Our starting design is an antibody Fv directed at a Sphingobium baderi protein containing an RNA polymerase sigma factor 70 region 4 type 2 domain.

Target: MKSPVMSLPEDEDWDALFDLPHLTQRAYYLHRRNRLTVEQAAQRLGITREQADSYIRIAHRHVVAPYVN

Starting design: VH: EVQLVESGGGLVQPGKSLKLSCEASGFTFSSYMMHWVRQAPGRGLESVAYIYSDGSVSKYADAVKGRFTVSRDNAKNLLFLQMNILKSEDTAMYYCARSNVGLDYWGQGTMVTVSS VL: DIQMTQSPSSLPASLGDRVTINCQASQDIGRFVNWYQQKPGKAPKLLIYYGKPANDGVPSRFSGSGSGRDSSFTISSLESEDIGSYYCQQDLEVPLTFGPGTKLEIK

Backbone model:
């Protein structure tokens, strides 16, 4: 049985991310790839912290979803 | 189809004010962030200001901060740029542009010349 | 703000040439780069966003790529209607910032 790869700084499927709305993609890239806090990412995007947090959670779920066996 | 038409440009003296307008049609204006981009004669493109789809947040390039104000009237499909304390370096073609994936639609621009 | 540089600033080329324009960001922007064409006397036109054509009308000879801080725009075989100025723009964060431009001219 192969162990799934669950942690993805280098292994994240960035192509999967690019199926999401563009602002969600940008938020996740800033937070996850460029290591900004949620507040910093929100400021860089010109959106609220709550919006950025929501987008980052959606993107994270999409990138690390959907499958554990 | 999607159209953006700028107006309000002209020749003005330094220190004076001018208000630009952009009339949008062919899309749901209130759903899109809008930008003002300028281009000095023979020069490149420079972002000036942007405003959220609902008008709640506006941001400005450092060169115009405190002098320019962007606003929008979503009921009338209008975007505005109030330019105060104009300087010769503000001389440029001013475009309004719709933000979606990049700036996917641009107006034809309105020319602002600041000269004595 | 993310600063964008662009090279070359002026590019004389012959019809049929493969043309490449490079853009570099002050920080990692990944694929979040757009390319605009501006013909003399006209507004800029979006050609490429995130390495994809902006619409079905964009000729297949135009392409773009980007990763990390580096991106490029290529015309596989230059045609006379491709003359004009080309701008890269980062689309990762506001303010959306442009490169200084490349003027593409016939030799």
């Amino acid at each position: 049985m192969k162990s799934p790869v669950m942690s993805l700084p280098e292994d994240e499927d960035w192509d999967a991310l690019f199926d999401l709305p563009h602002l969600t993609q940008r938020a996740y890239y800033l937070h996850r790839r460029n290591r900004l806090t949620v507040e910093q990412a929100a400021q860089r995007l010109g959106i609220t912290r709550e919006q950025a947090d929501s987008y980052i959670r959606i993107a994270h779920r999409h990138v690390v979803a959907p499958y554990v066996n | 189809e999607v159209q953006l038409v700028e107006s309000g440009g002209g020749l003005v003296q330094p220190g004076k004010s001018l208000k630009l307008s952009c009339e949008a049609s062919g899309f749901t204006f209130s759903s899109y962030m809008m930008h003002w981009v300028r281009q000095a004669p023979g020069r490149g493109l420079e972002s000036v200001a942007y405003i959220y789809s609902d008008g709640s947040v506006s941001k400005y390039a450092d060169a115009v901060k405190g002098r320019f104000t962007v606003s929008r009237d979503n009921a009338k499909n209008l975007l505005f740029l109030q330019m105060n304390i104009l300087k010769s370096e503000d001389t440029a073609m001013y475009y309004c542009a719709r933000s979606n994936v990049g700036l996917d639609y641009w107006g034809q621009g309105t020319m602002v010349t600041v000269s004595s | 703000d993310i600063q964008m540089t662009q090279s070359p600033s002026s590019l004389p080329a012959s019809l049929g040439d493969r043309v490449t324009i490079n853009c570099q960001a002050s920080q990692d922007i990944g694929r979040f780069v757009n390319w605009y064409q501006q013909k003399p006397g006209k507004a800029p036109k979006l050609l490429i966003y995130y390495g994809k054509p902006a619409n079905d009308g964009v000729p297949s000879r135009f392409s773009g790529s980007g990763s990390g801080r580096d991106s490029s725009f290529t015309i596989s075989s230059l045609e006379s209607e491709d003359i004009g100025s080309y701008y890269c723009q980062q689309d990762l964060e506001v303010p959306l910032t442009f490169g200084p431009g490349t003027k593409l001219e016939i030799k």

Every structure here is predicted, and every verdict on binding is computed from those structures rather than measured. Binder residues are marked HC or LC, for heavy or light chain, and numbered sequentially along each chain; unmarked residues are the target's.

The LC supplies most of the interface, lying against the helical surface around Phe18, His22, Arg26 and Tyr29 and reaching Arg44 and Leu45. The HC touches His22 and the loop at Gly46 and Ile47. This design is our first reference, the best so far, against which we compare each trial.

## Trial 1: LC F32V

We begin in CDR-L1, where LC Phe32 rests against Gln25, Arg26 and Tyr29. Valine is expected to reduce affinity. The variant cannot be placed reliably, but a short branched side chain probably covers less of the helix than the ring does.

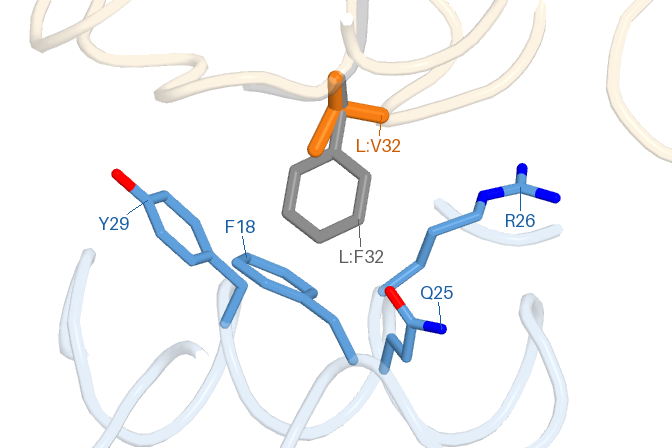
LC F32V overlaid on the reference pose, with the old side chain gray, the new one orange, and target Phe18, Gln25, Arg26 and Tyr29 blue. Only one of the repeated predictions is pictured each time, with dashes for its possible hydrogen bonds; only those that persist from model to model count as bonds in the text.

## Trial 2: LC E93S

In CDR-L3, LC Glu93 forms a salt bridge with Arg44. With serine, expected affinity is about the same, and we keep glutamate. The bridge may be dispensable, though the variant's pose is too uncertain to tell us why.

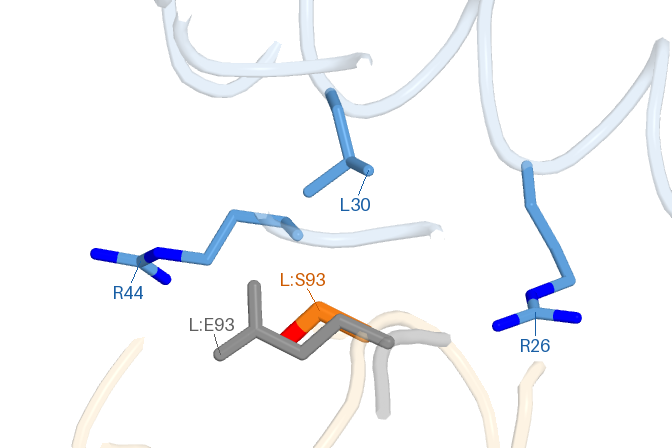
LC E93S with target Arg26, Leu30 and Arg44.

## Trial 3: LC L92F

Next door, LC Leu92 nestles among Arg26, Tyr29 and Leu30, its backbone hydrogen-bonded to Arg26. Mutation to phenylalanine is expected to reduce affinity. No dependable pose emerges; perhaps the rigid ring is too bulky for this spot.

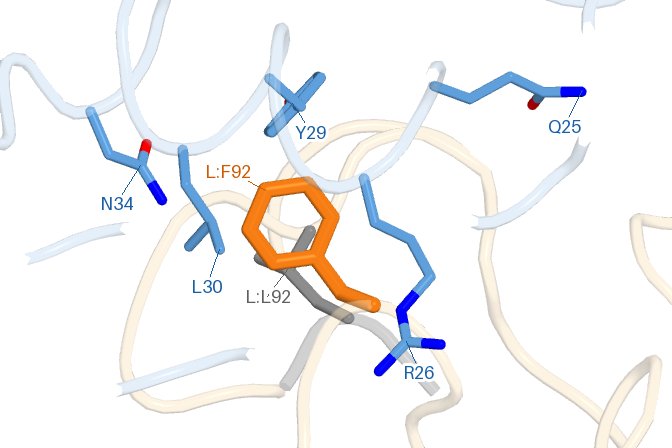
LC L92F overlaid on the reference pose, near target Arg26, Tyr29 and Leu30.

## Trial 4: HC M33H

Now to CDR-H1, where HC Met33 has no consistent target contact. Histidine is expected to enhance affinity, and this variant becomes the reference.

The histidine only grazes Leu23. However, HC Tyr50 now meets Gly46 and hydrogen-bonds to its backbone, while HC Tyr52 trades its bond to Gly46 for one to Gln51. The benefit may therefore come indirectly, through these neighbours.

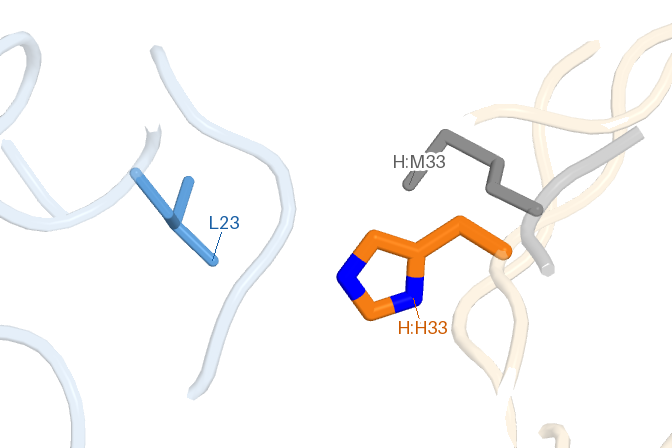
HC M33H with target Leu23.

## Trial 5: LC D91K

In this reference, LC Asp91 of CDR-L3 holds Arg26 through a backbone hydrogen bond and a salt bridge. Switching to lysine is expected to reduce affinity sharply. We have no trustworthy pose, but a positive charge beside arginine would plausibly turn attraction into repulsion.

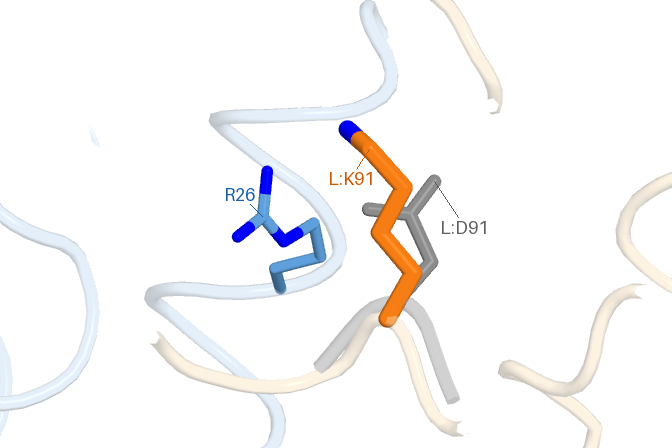
LC D91K with target Arg26.

## Trial 6: HC V101K

HC Val101, in CDR-H3, leans on His22. Lysine leaves expected affinity essentially unchanged, so valine stays. The lysine brushes Phe18 and Asp19, and small changes elsewhere may cancel: LC Tyr50 gains contact with Gln25, for example, while HC Lys59 loses its hydrogen bond to the Gln43 backbone.

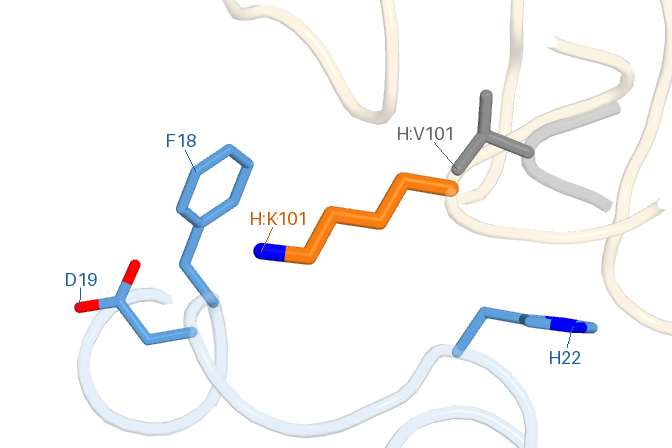
HC V101K with target Phe18, Asp19 and His22.

## Trial 7: HC S99D

In the same loop, HC Ser99 makes no lasting contact with the target. Aspartate here is expected to reduce affinity. It makes no lasting contact either, so the contacts leave this result unexplained.

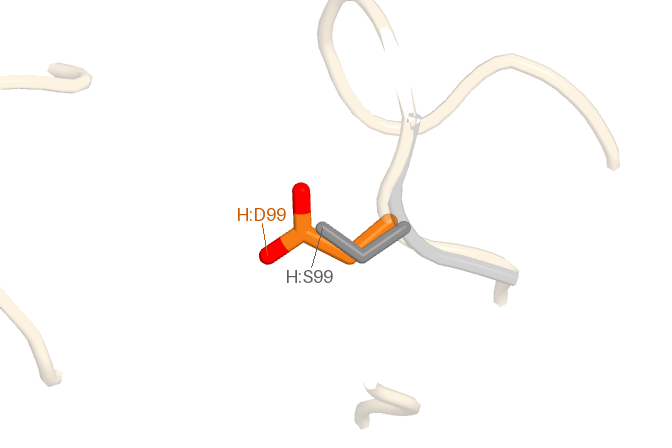
HC S99D, with no target residue near enough to draw.

## Trial 8: LC F32D

We return to LC Phe32, which here touches Phe18 as well as Gln25, Arg26 and Tyr29, and try aspartate. A large reduction in affinity is expected. The pose is unresolved, but together with valine this suggests the site needs a broad hydrophobic face, which a negative charge cannot replace even near Arg26.

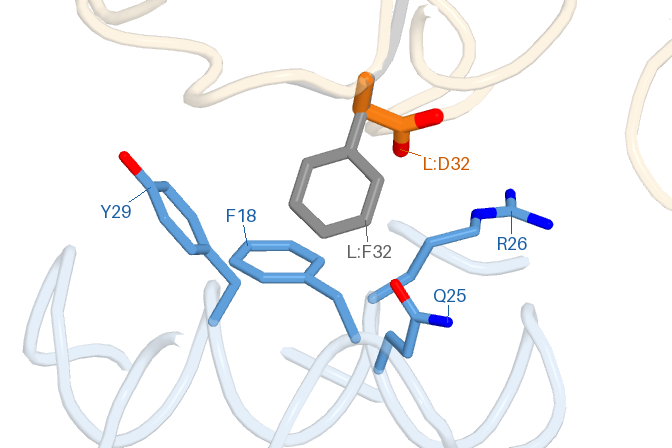
LC F32D overlaid on the reference pose, with target Phe18, Gln25, Arg26 and Tyr29.

## Trial 9: HC Y52M

HC Tyr52, in CDR-H2, lies against Ile47 and Gln51 and hydrogen-bonds to the latter. Methionine is expected to enhance affinity, and we carry it forward.

It keeps the Ile47 contact and gives up Gln51, while HC Lys59 settles against Gln43. A flexible, nonpolar side chain may fit Ile47 well enough to outweigh the lost hydrogen bond.

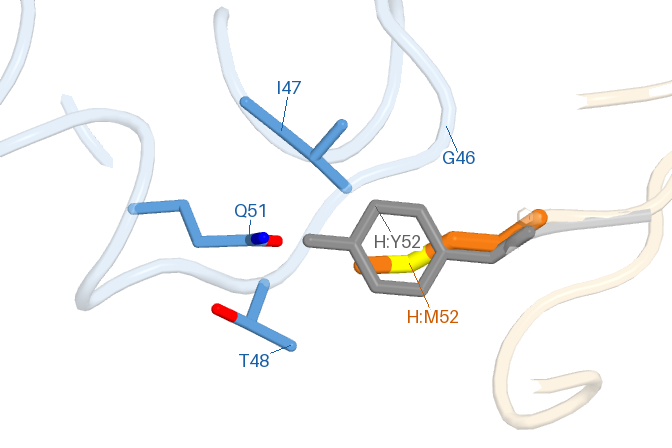
HC Y52M with target Gly46, Ile47, Thr48 and Gln51.

## Trial 10: HC V101K

With HC Met52 in place, we again replace HC Val101, still against His22, with lysine. This time the mutation is expected to enhance affinity, and it joins the reference.

The lysine has no steady target partner. Elsewhere, HC Met52 reaches Thr48, LC Tyr50 reaches Gln25 and LC Lys52 reaches Phe18, although HC Lys59 loses its packing against Gln43. The gain seems to reflect a wider adjustment that depends on the surrounding sequence.

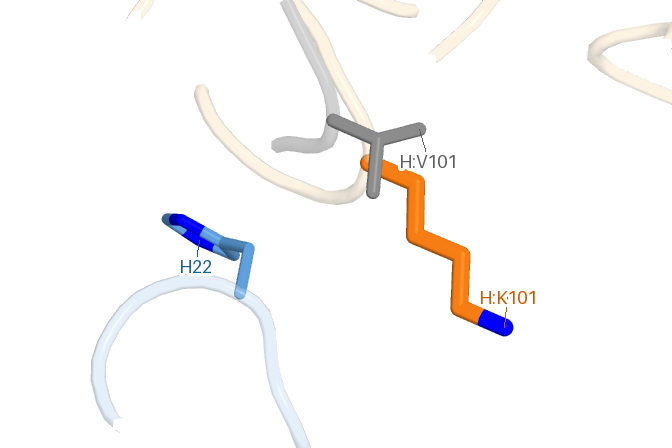
HC V101K with target His22.

## Trial 11: LC K52R

LC Lys52, in CDR-L2, now touches Phe18. Arginine is expected to make little difference to affinity, and the reference stands. It touches the same ring, so either long, positive side chain seems to serve.

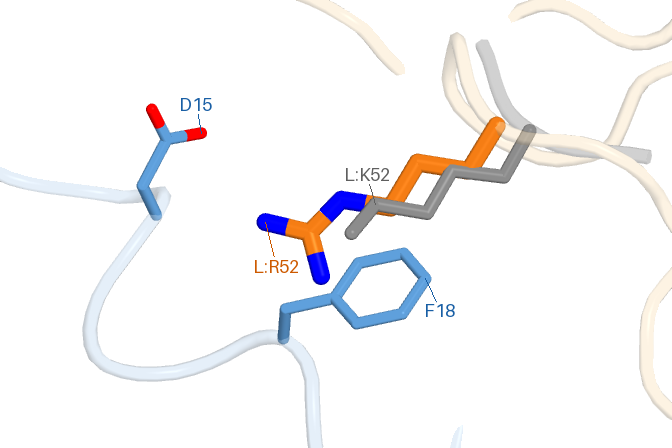
LC K52R with target Asp15 and Phe18.

## Trial 12: LC D91K

LC Asp91 still pairs with Arg26, and we try lysine in the current background. Again, it is expected to reduce affinity greatly. The backbone hydrogen bond survives, but the salt bridge is gone and the lysine's charge sits close to Arg26, which supports an electrostatic explanation.

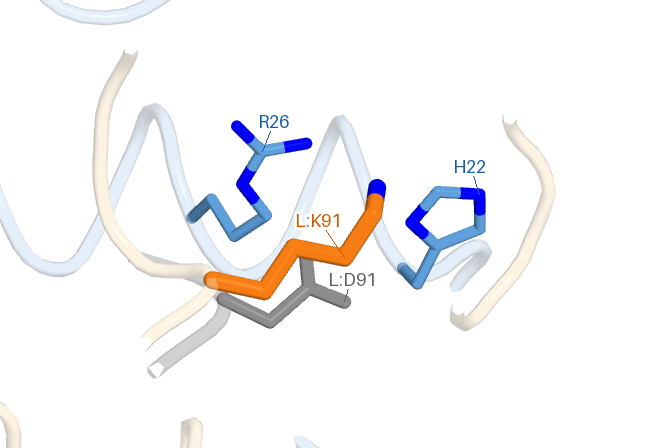
LC D91K with target His22 and Arg26.

## Trial 13: LC R31H

In CDR-L1, LC Arg31 forms a salt bridge with Asp15 and lies against Phe18. Expected affinity holds about level with histidine, so we retain arginine. Histidine keeps the Phe18 contact and adds a hydrogen bond to Gln25, possibly offsetting the lost bridge.

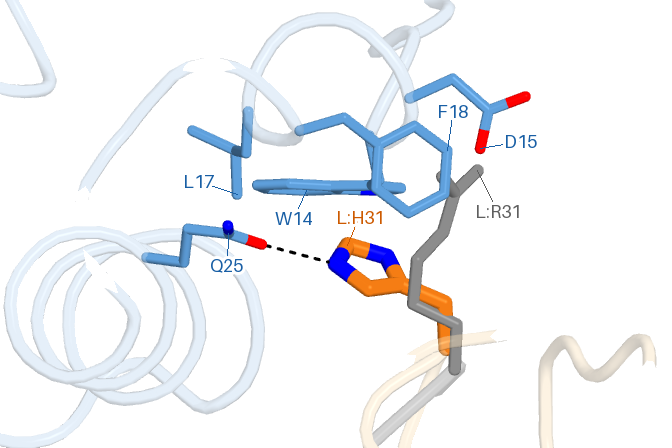
LC R31H with target Asp15, Phe18 and Gln25 among the surrounding residues.

## Trial 14: LC I29T

Nearby, LC Ile29 only skims Tyr29. Threonine brings no appreciable change in expected affinity and is not adopted. It skims Tyr29 too, and the backbone hydrogen bond from LC Gly30 to Tyr29 disappears at little apparent cost. This side chain is probably peripheral.

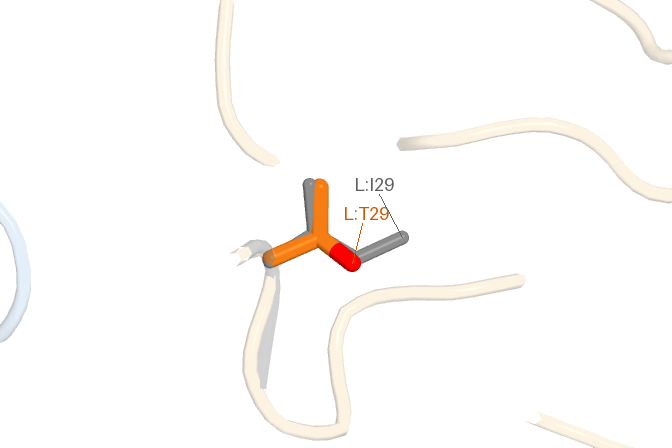
LC I29T, with no target residue near enough to draw.

## Trial 15: HC H33M

HC His33 lightly touches Leu23 and Ile47. What if we restore methionine? The reversal is expected to reduce affinity, even though methionine sits more firmly against Leu23 and LC Arg31 gains contact with Trp14. These contacts don't explain the loss, but histidine is now preferred in two backgrounds.

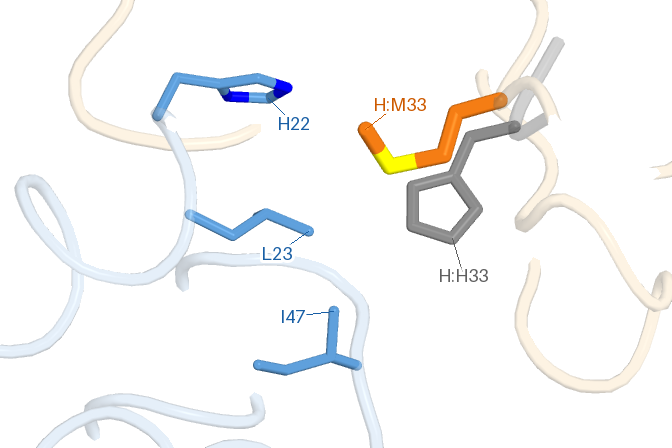
HC H33M with target His22, Leu23 and Ile47.

## Trial 16: HC Y50L

HC Tyr50, in CDR-H2, covers Gly46 and hydrogen-bonds to its backbone. Leucine is expected to reduce affinity substantially. It merely brushes Leu45, while HC Met52 loses Thr48 and HC Lys59 loses its bond to the Gln43 backbone. Tyrosine's reach and hydroxyl probably anchor this whole patch.

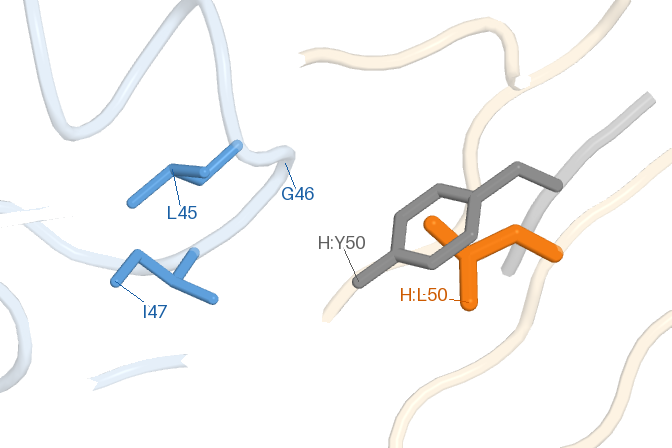
HC Y50L with target Leu45, Gly46 and Ile47.

## Trial 17: LC Y49Q

LC Tyr49 is a framework residue resting against His22. With glutamine, we expect a steep reduction in affinity. It finds no stable target contact; HC Asn100 loses its backbone hydrogen bond to His22, and LC Tyr50 loses Gln25. HC Lys101 picks up His22, but apparently cannot make up for the aromatic ring.

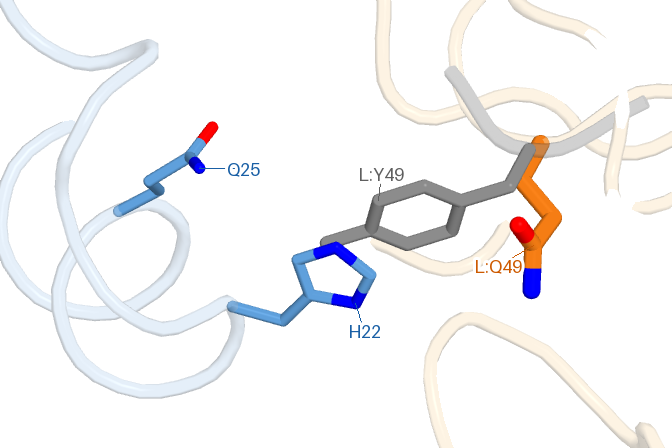
LC Y49Q with target His22 and Gln25.

## The resulting design

The best design is the reference from trial 10, carrying HC M33H, Y52M and V101K. Together these mutations are expected to enhance affinity greatly over the start, though the predicted interface is only moderately confident.

Final design: VH: EVQLVESGGGLVQPGKSLKLSCEASGFTFSSYHMHWVRQAPGRGLESVAYIMSDGSVSKYADAVKGRFTVSRDNAKNLLFLQMNILKSEDTAMYYCARSNKGLDYWGQGTMVTVSS VL: DIQMTQSPSSLPASLGDRVTINCQASQDIGRFVNWYQQKPGKAPKLLIYYGKPANDGVPSRFSGSGSGRDSSFTISSLESEDIGSYYCQQDLEVPLTFGPGTKLEIK

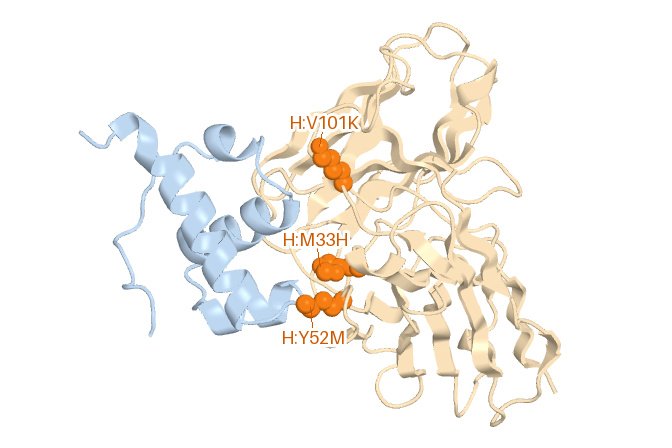
The final complex, with the target pale blue, the binder pale orange, and HC M33H, Y52M and V101K as orange spheres.

So what does this target want? On its helical face, the predictions favor aromatic rings at LC 32, against Gln25, Arg26 and Tyr29, and at LC 49, against His22. They favor aspartate at LC 91 to pair with Arg26, and leucine over phenylalanine at LC 92. At the target's loop, they favor tyrosine at HC 50 to bond with the Gly46 backbone, and flexible, nonpolar methionine at HC 52 against Ile47.

Histidine at HC 33 and lysine at HC 101 appear to help indirectly, the lysine only once HC Met52 is present. LC 29, 31, 52 and 93 each tolerate the one mutation tried. The predictions argue against a positive charge at LC 91, aspartate at HC 99, and trading the rings at LC 32, LC 49 or HC 50 for smaller side chains.